Fitting a Helical Minibinder to a DUF3124 Domain

The site on this bacterial DUF3124 domain-containing protein posed a mixed chemical problem. Its strands and loops placed hydrophobic side chains among amides and charges of both signs, so a binder had to cover nonpolar surface without stranding polar groups. All structures and outcomes described here were computed, and none came from an assay.

Target sequence: MNTGQIRTIPWALFFFIGFLYLASCQKILGTFTPVYYNIANNTNNQLSVFYAYNPHDGGQPYDSILTIEAGQKRTLVVQLFSYHYAENPESEDTLRLITQLLVFDSDSVVSQKNFRLTKYWKFSEYATKSELGLNIKSHDF

Starting binder: SHEEKREQNKKELKKTKILLKALEVMIKADEKMHKEALKNPNSEEAKKDIPMLDYLLQEQYINRDEYKAKIAELEAALAQ

The 80-residue binder met the site with two helices. The first lay against target Phe50, Leu102, Phe104 and Val110, while the second reached target Asp93, Gln100, Arg116 and Leu117. Each variant was made from the best design so far and compared with it.

1. The L19H, L23I variant was predicted to bind far less tightly than the start, and had no reliable pose. Binder Leu19 had packed against target Phe50, while Leu23 had no steady contact. Polar histidine may have suited that aromatic surface poorly, although the swaps were not separated.

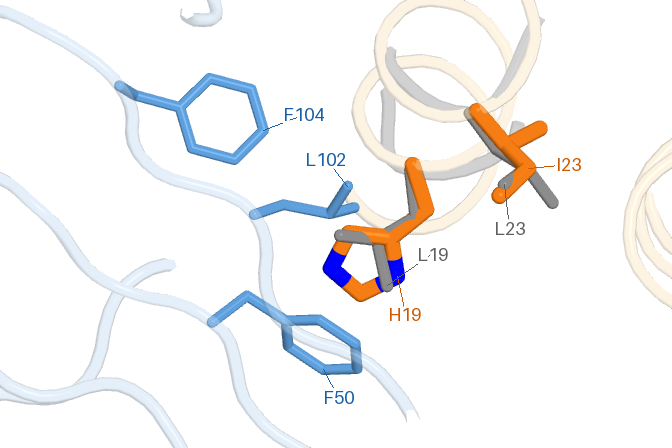
L19H and L23I near target Phe50, Leu102 and Phe104, with old side chains gray, new ones orange and target residues blue. Here and below, any dashes link polar atoms that lie close in one sampled model; the text counts only contacts that most of the models share.

2. E59A with Y67L greatly weakened predicted binding, leaving the placement uncertain. Binder Glu59 had formed a salt bridge with target Arg116, and Tyr67 a hydrogen bond with target Gln100. Neither replacement side chain could supply such a bond.

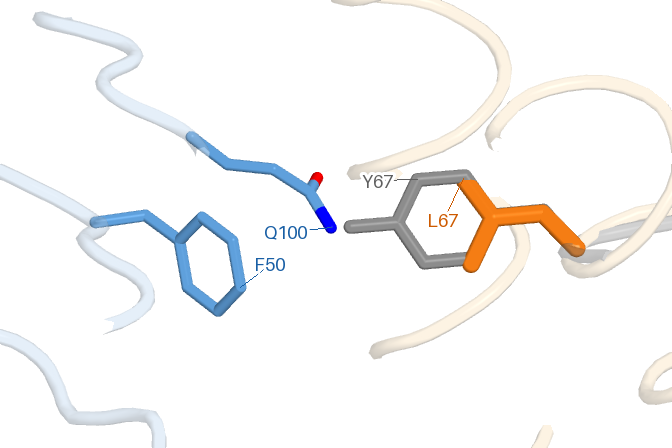
Y67L, overlaid on the earlier pose, with target Phe50 and Gln100.

3. When L19F, D30E, E59K and Y67F were introduced, predicted binding fell sharply and no dependable complex emerged. Binder Asp30 had hydrogen-bonded to target Asn114, and glutamate lengthened its reach. Lysine at 59 put a positive charge where target Arg116 had paired with a negative one, a plausible liability among the four swaps.

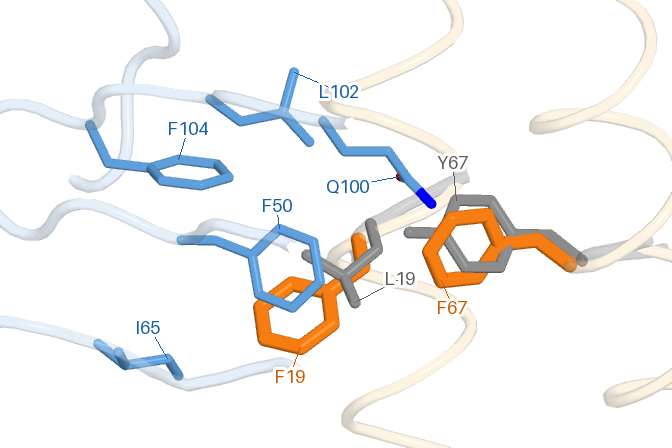
L19F and Y67F, overlaid on the earlier pose, with target Phe50, Gln100 and Phe104.

4. For A22V with L23F, the prediction was a large loss, without a settled pose. Binder Ala22 had rested on target Phe104 and Val110. Branched valine may have crowded that spot, but the added ring at binder position 23 could also have interfered.

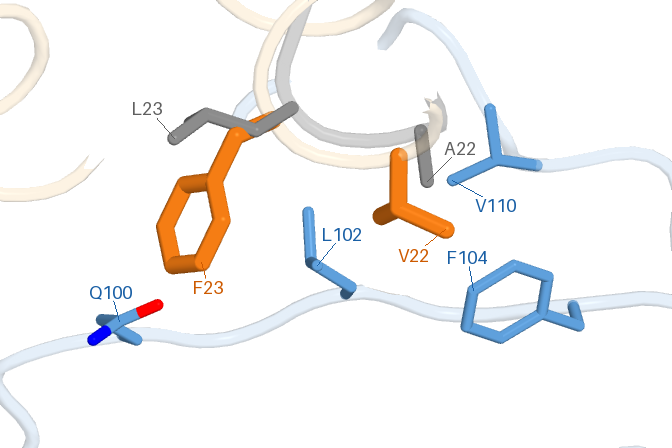
A22V and L23F, overlaid on the earlier pose, with target Leu102, Phe104 and Val110.

5. The M52W, E59Y, Q60L, N63L variant was expected to bind much less tightly, and could not be placed reliably. Binder Met52 had packed against target Asp93 and Leu117, Gln60 had grazed Asn114, and Asn63 had met Gln100. The swaps brought hydrophobic bulk to a largely polar surface and removed the salt bridge to target Arg116.

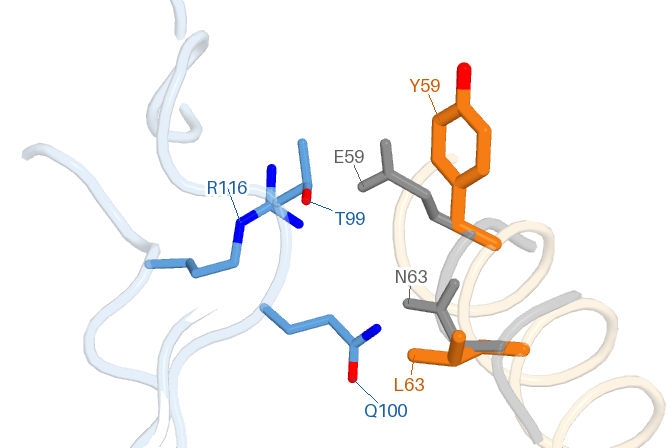
E59Y and N63L, overlaid on the earlier pose, with target Thr99, Gln100 and Arg116.

6. Together, L56K, Q60S, N63T and Y67L severely weakened modelled binding and left the pose in doubt. Binder Leu56 had lightly touched target Thr94, Asn114, Arg116 and Leu117, so lysine risked repulsion from the arginine. Both binder contacts with target Gln100, at 63 and 67, were altered too.

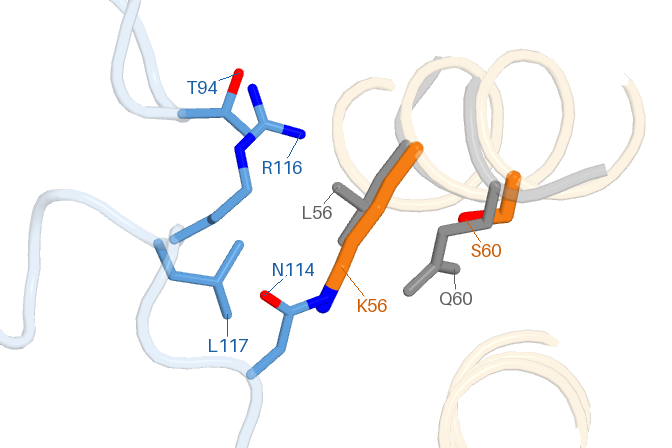
L56K and Q60S, overlaid on the earlier pose, with target Thr94, Asn114, Arg116 and Leu117.

7. With A22L and N63Y introduced, predicted binding dropped steeply, with no trustworthy pose. Both enlarged side chains that already touched the target, one at its Phe104 and Val110, the other at its Gln100. Like variant 4, this suggested limited room at binder position 22, without proving it.

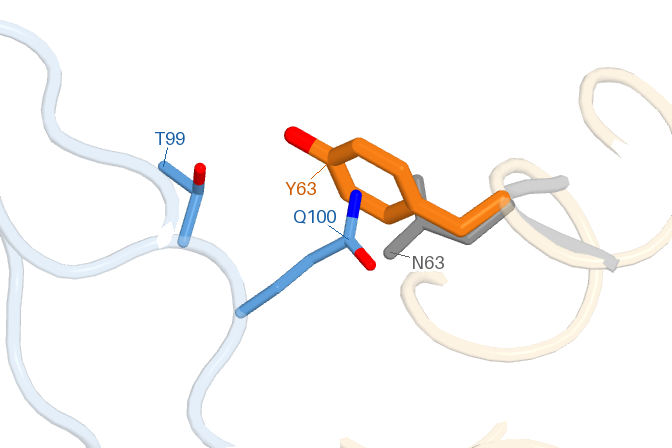
N63Y, overlaid on the earlier pose, with target Thr99 and Gln100.

8. The prediction for M26L, A46G, N63Y and Y67F was a gain, and all four were carried forward. Binder Leu26 kept methionine's contacts with target Leu102 and Asn114 and added Gln112. Binder Tyr63 retained target Gln100, packed against target Phe50 and Ala52, and hydrogen-bonded to target Asp63. Binder Phe67 exchanged a hydrogen bond to Gln100 for packing on Phe50, while position 46 still made no steady contact. The two rings plausibly extended the covered surface, and Tyr63's presence here cast more suspicion on A22L in variant 7.

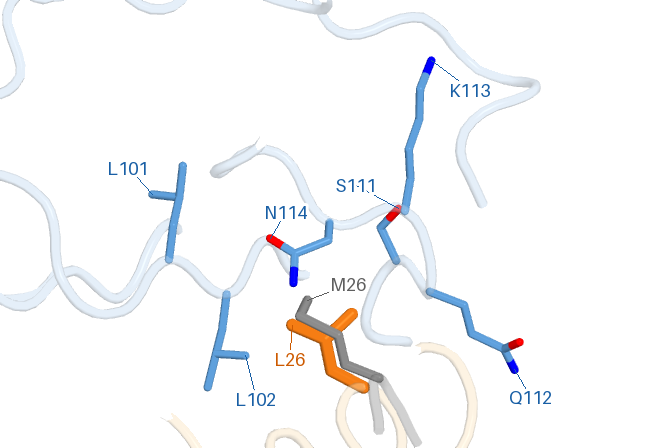
M26L with target Leu102, Gln112 and Asn114.

9. The A22I, K48N, M52V, Y63T variant was predicted to bind far less tightly than variant 8, and lacked a credible pose. Binder Lys48 and Met52 had both touched target Asp93. Besides shortening these side chains, the swaps again enlarged position 22 and removed the tyrosine that had reached target Phe50 and Asp63.

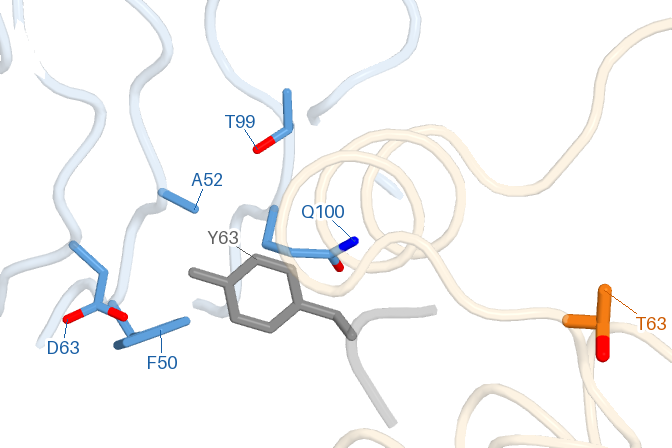
Y63T, overlaid on the earlier pose, with target Phe50, Ala52, Asp63 and Gln100.

10. H2K with M52A strengthened predicted binding, and both were kept. Binder position 2 had no steady contact before or after. Binder Ala52 only brushed target Asp93, Thr94 and Leu117, where methionine had packed. Meanwhile, binder Asp49 gained a salt bridge to target Lys119 and Leu56 packed against Leu117, although Tyr63 lost target Phe50 and Glu59 lost a backbone hydrogen bond to Gln100. Removing bulk may have let the second helix settle differently.

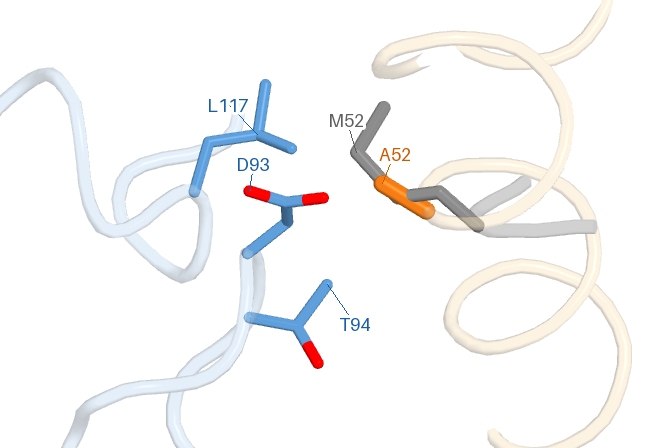
M52A with target Asp93, Thr94 and Leu117.

11. When A22G and A37L were introduced, predicted binding improved, and this became the best design so far. Binder Gly22 merely skimmed target Leu102, Phe104 and Val110, and position 37 remained without steady contact. Binder Lys15 now packed on target Ile65 and Leu23 on Leu102; Glu59 regained its backbone hydrogen bond, while Tyr63 lost contact with target Thr99. Glycine usually destabilizes a helix, but here it may have allowed a closer approach. Its effect was not separated from that of Leu37.

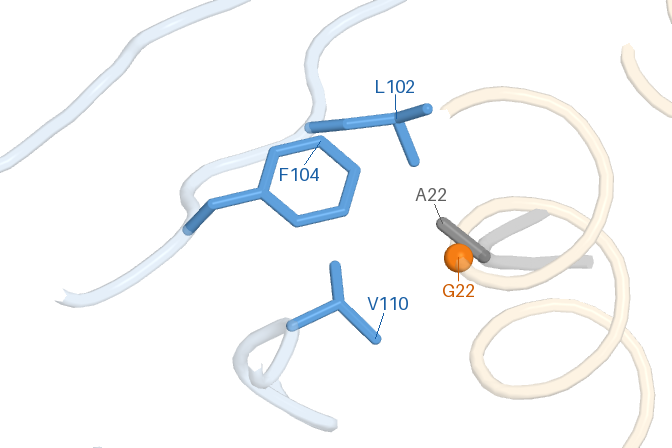
A22G with target Leu102, Phe104 and Val110.

12. For L19F with L56F, the computed outcome was a large loss against variant 11. Binder Phe19 kept target Phe50 and Phe104 and added Ile65. Binder Phe56, however, lost target Leu117, and neighboring Tyr55 lost target Thr94. The rigid ring may have fitted worse than leucine, though these modest changes did not explain so large a decline.

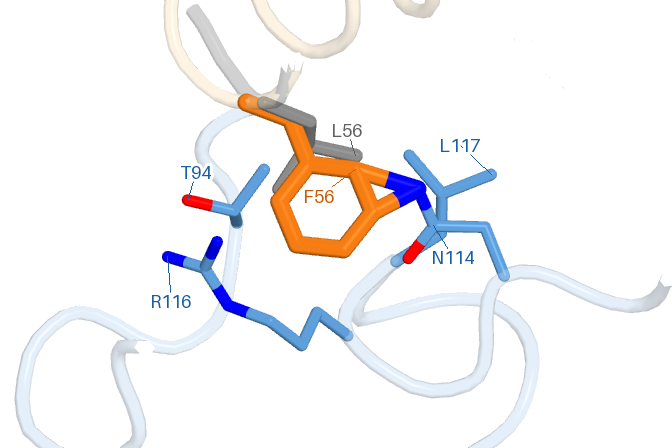
L56F with target Thr94, Asn114, Arg116 and Leu117.

13. The L23R, K48R, L56I, Q60H variant was expected to bind much less tightly. Binder Arg23 traded packing on target Leu102 for a hydrogen bond to Gln100, and Arg48 sat near the like charge of target Lys119. Binder Ile56 lost target Arg116, while His60 only grazed Asn114. Binder Leu26 also left Leu102, so reduced hydrophobic cover and repulsion were both possible causes.

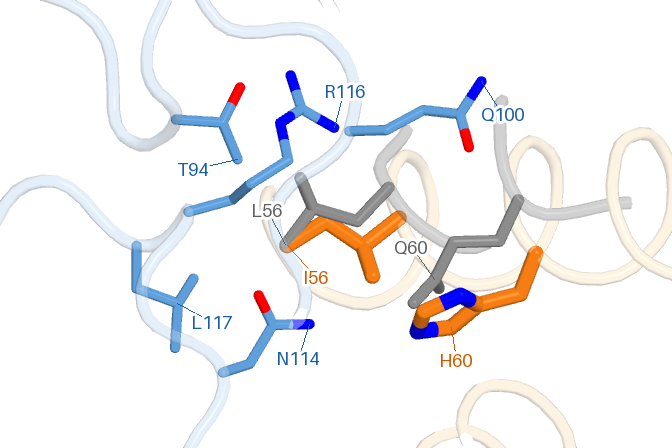
L56I and Q60H with target Thr94, Gln100, Asn114, Arg116 and Leu117.

14. I18V, L23Q, A52E and F67Y together greatly weakened predicted binding. Binder Val18 packed on target Phe104, which isoleucine had only brushed. Binder Gln23 and Tyr67 hydrogen-bonded to target Gln100 instead of packing on Leu102 and Phe50. Binder Glu52 bonded to target Thr94 and Arg96 but approached acidic Glu92 and Asp93, and the bridge to target Lys119 disappeared. The new polar bonds apparently did not repay these costs.

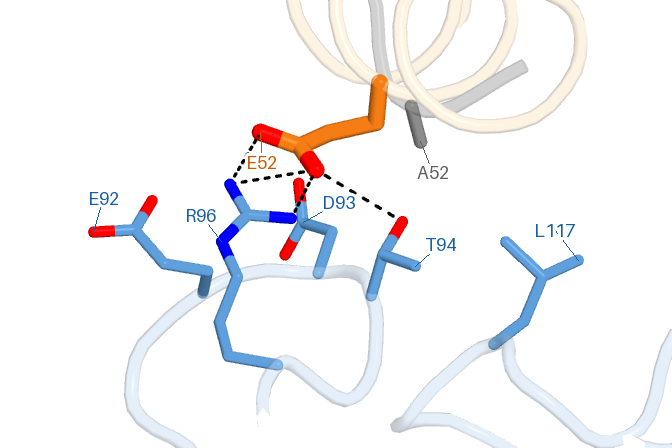
A52E with target Glu92, Asp93, Thr94 and Arg96.

15. Once L26I, A29F, D49A and E59D were introduced, modelled binding fell steeply and the pose became unreliable. Binder Leu26 and Ala29 had both packed against target Gln112, where new branching or bulk may have fitted badly. Binder Ala49 could not pair with target Lys119, and the shorter Asp59 may have missed Arg116.

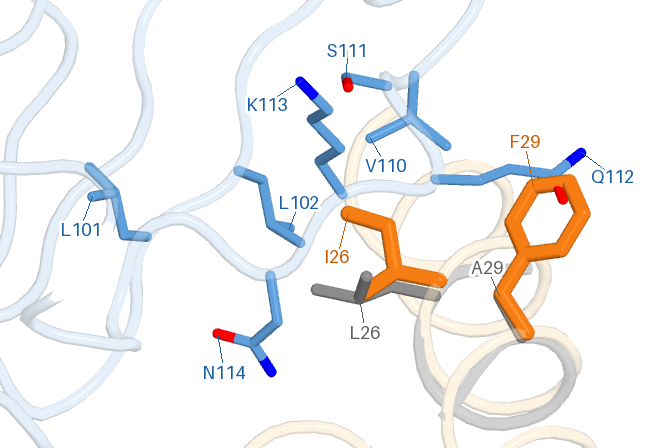
L26I and A29F, overlaid on the earlier pose, with target Leu102, Gln112 and Asn114.

16. The prediction for L56W with Y63H was a large loss. Binder Trp56 hydrogen-bonded to target Asn114 but gave up Thr94 and Leu117. Binder His63 bonded to the target's Thr99 backbone and Gln100, yet lacked tyrosine's contacts with target Phe50, Ala52 and Asp63. As in variant 14, new hydrogen bonds seemed a poor exchange for lost packing.

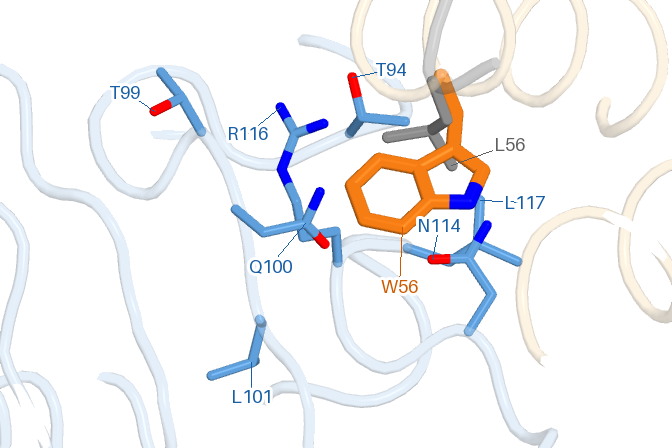
L56W with target Thr94, Asn114, Arg116 and Leu117.

Variant 11 was the best design overall, with a confidently modelled interface and far better predicted binding than the start. It carried H2K, A22G, M26L, A37L, A46G, M52A, N63Y and Y67F.

Final binder: SKEEKREQNKKELKKTKILLKGLEVLIKADEKMHKELLKNPNSEEGKKDIPALDYLLQEQYIYRDEFKAKIAELEAALAQ

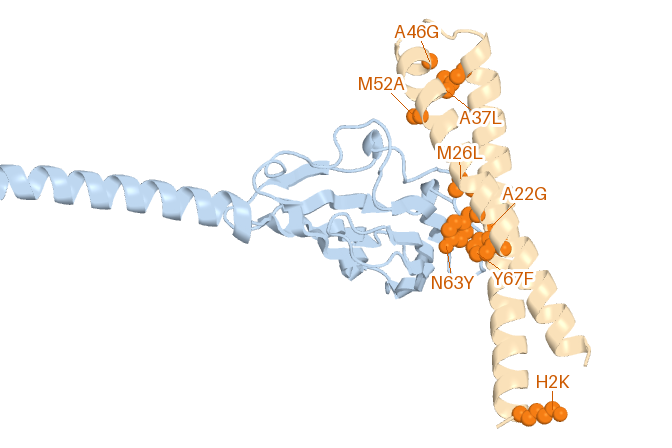
The final complex, with the target pale blue, the binder pale orange and side chains that differ from the start shown as orange spheres.

Because every variant combined swaps, the preferences at single positions remained inferences. The predictions favored binder leucines at 19, 23 and 26 over target Phe50, Leu102 and Phe104, and at 56 against target Thr94 and Leu117. They favored aromatic rings near target Phe50, with binder Tyr63 also bonding to target Asp63 and Phe67 supplying packing alone. Acidic binder residues at 30, 49 and 59 suited target Asn114, Lys119 and Arg116, respectively, and very small residues suited binder positions 22 and 52. The predictions disfavored bulk at 22, rings at 56, like charges placed close together, and polar bonds gained at the expense of hydrophobic packing.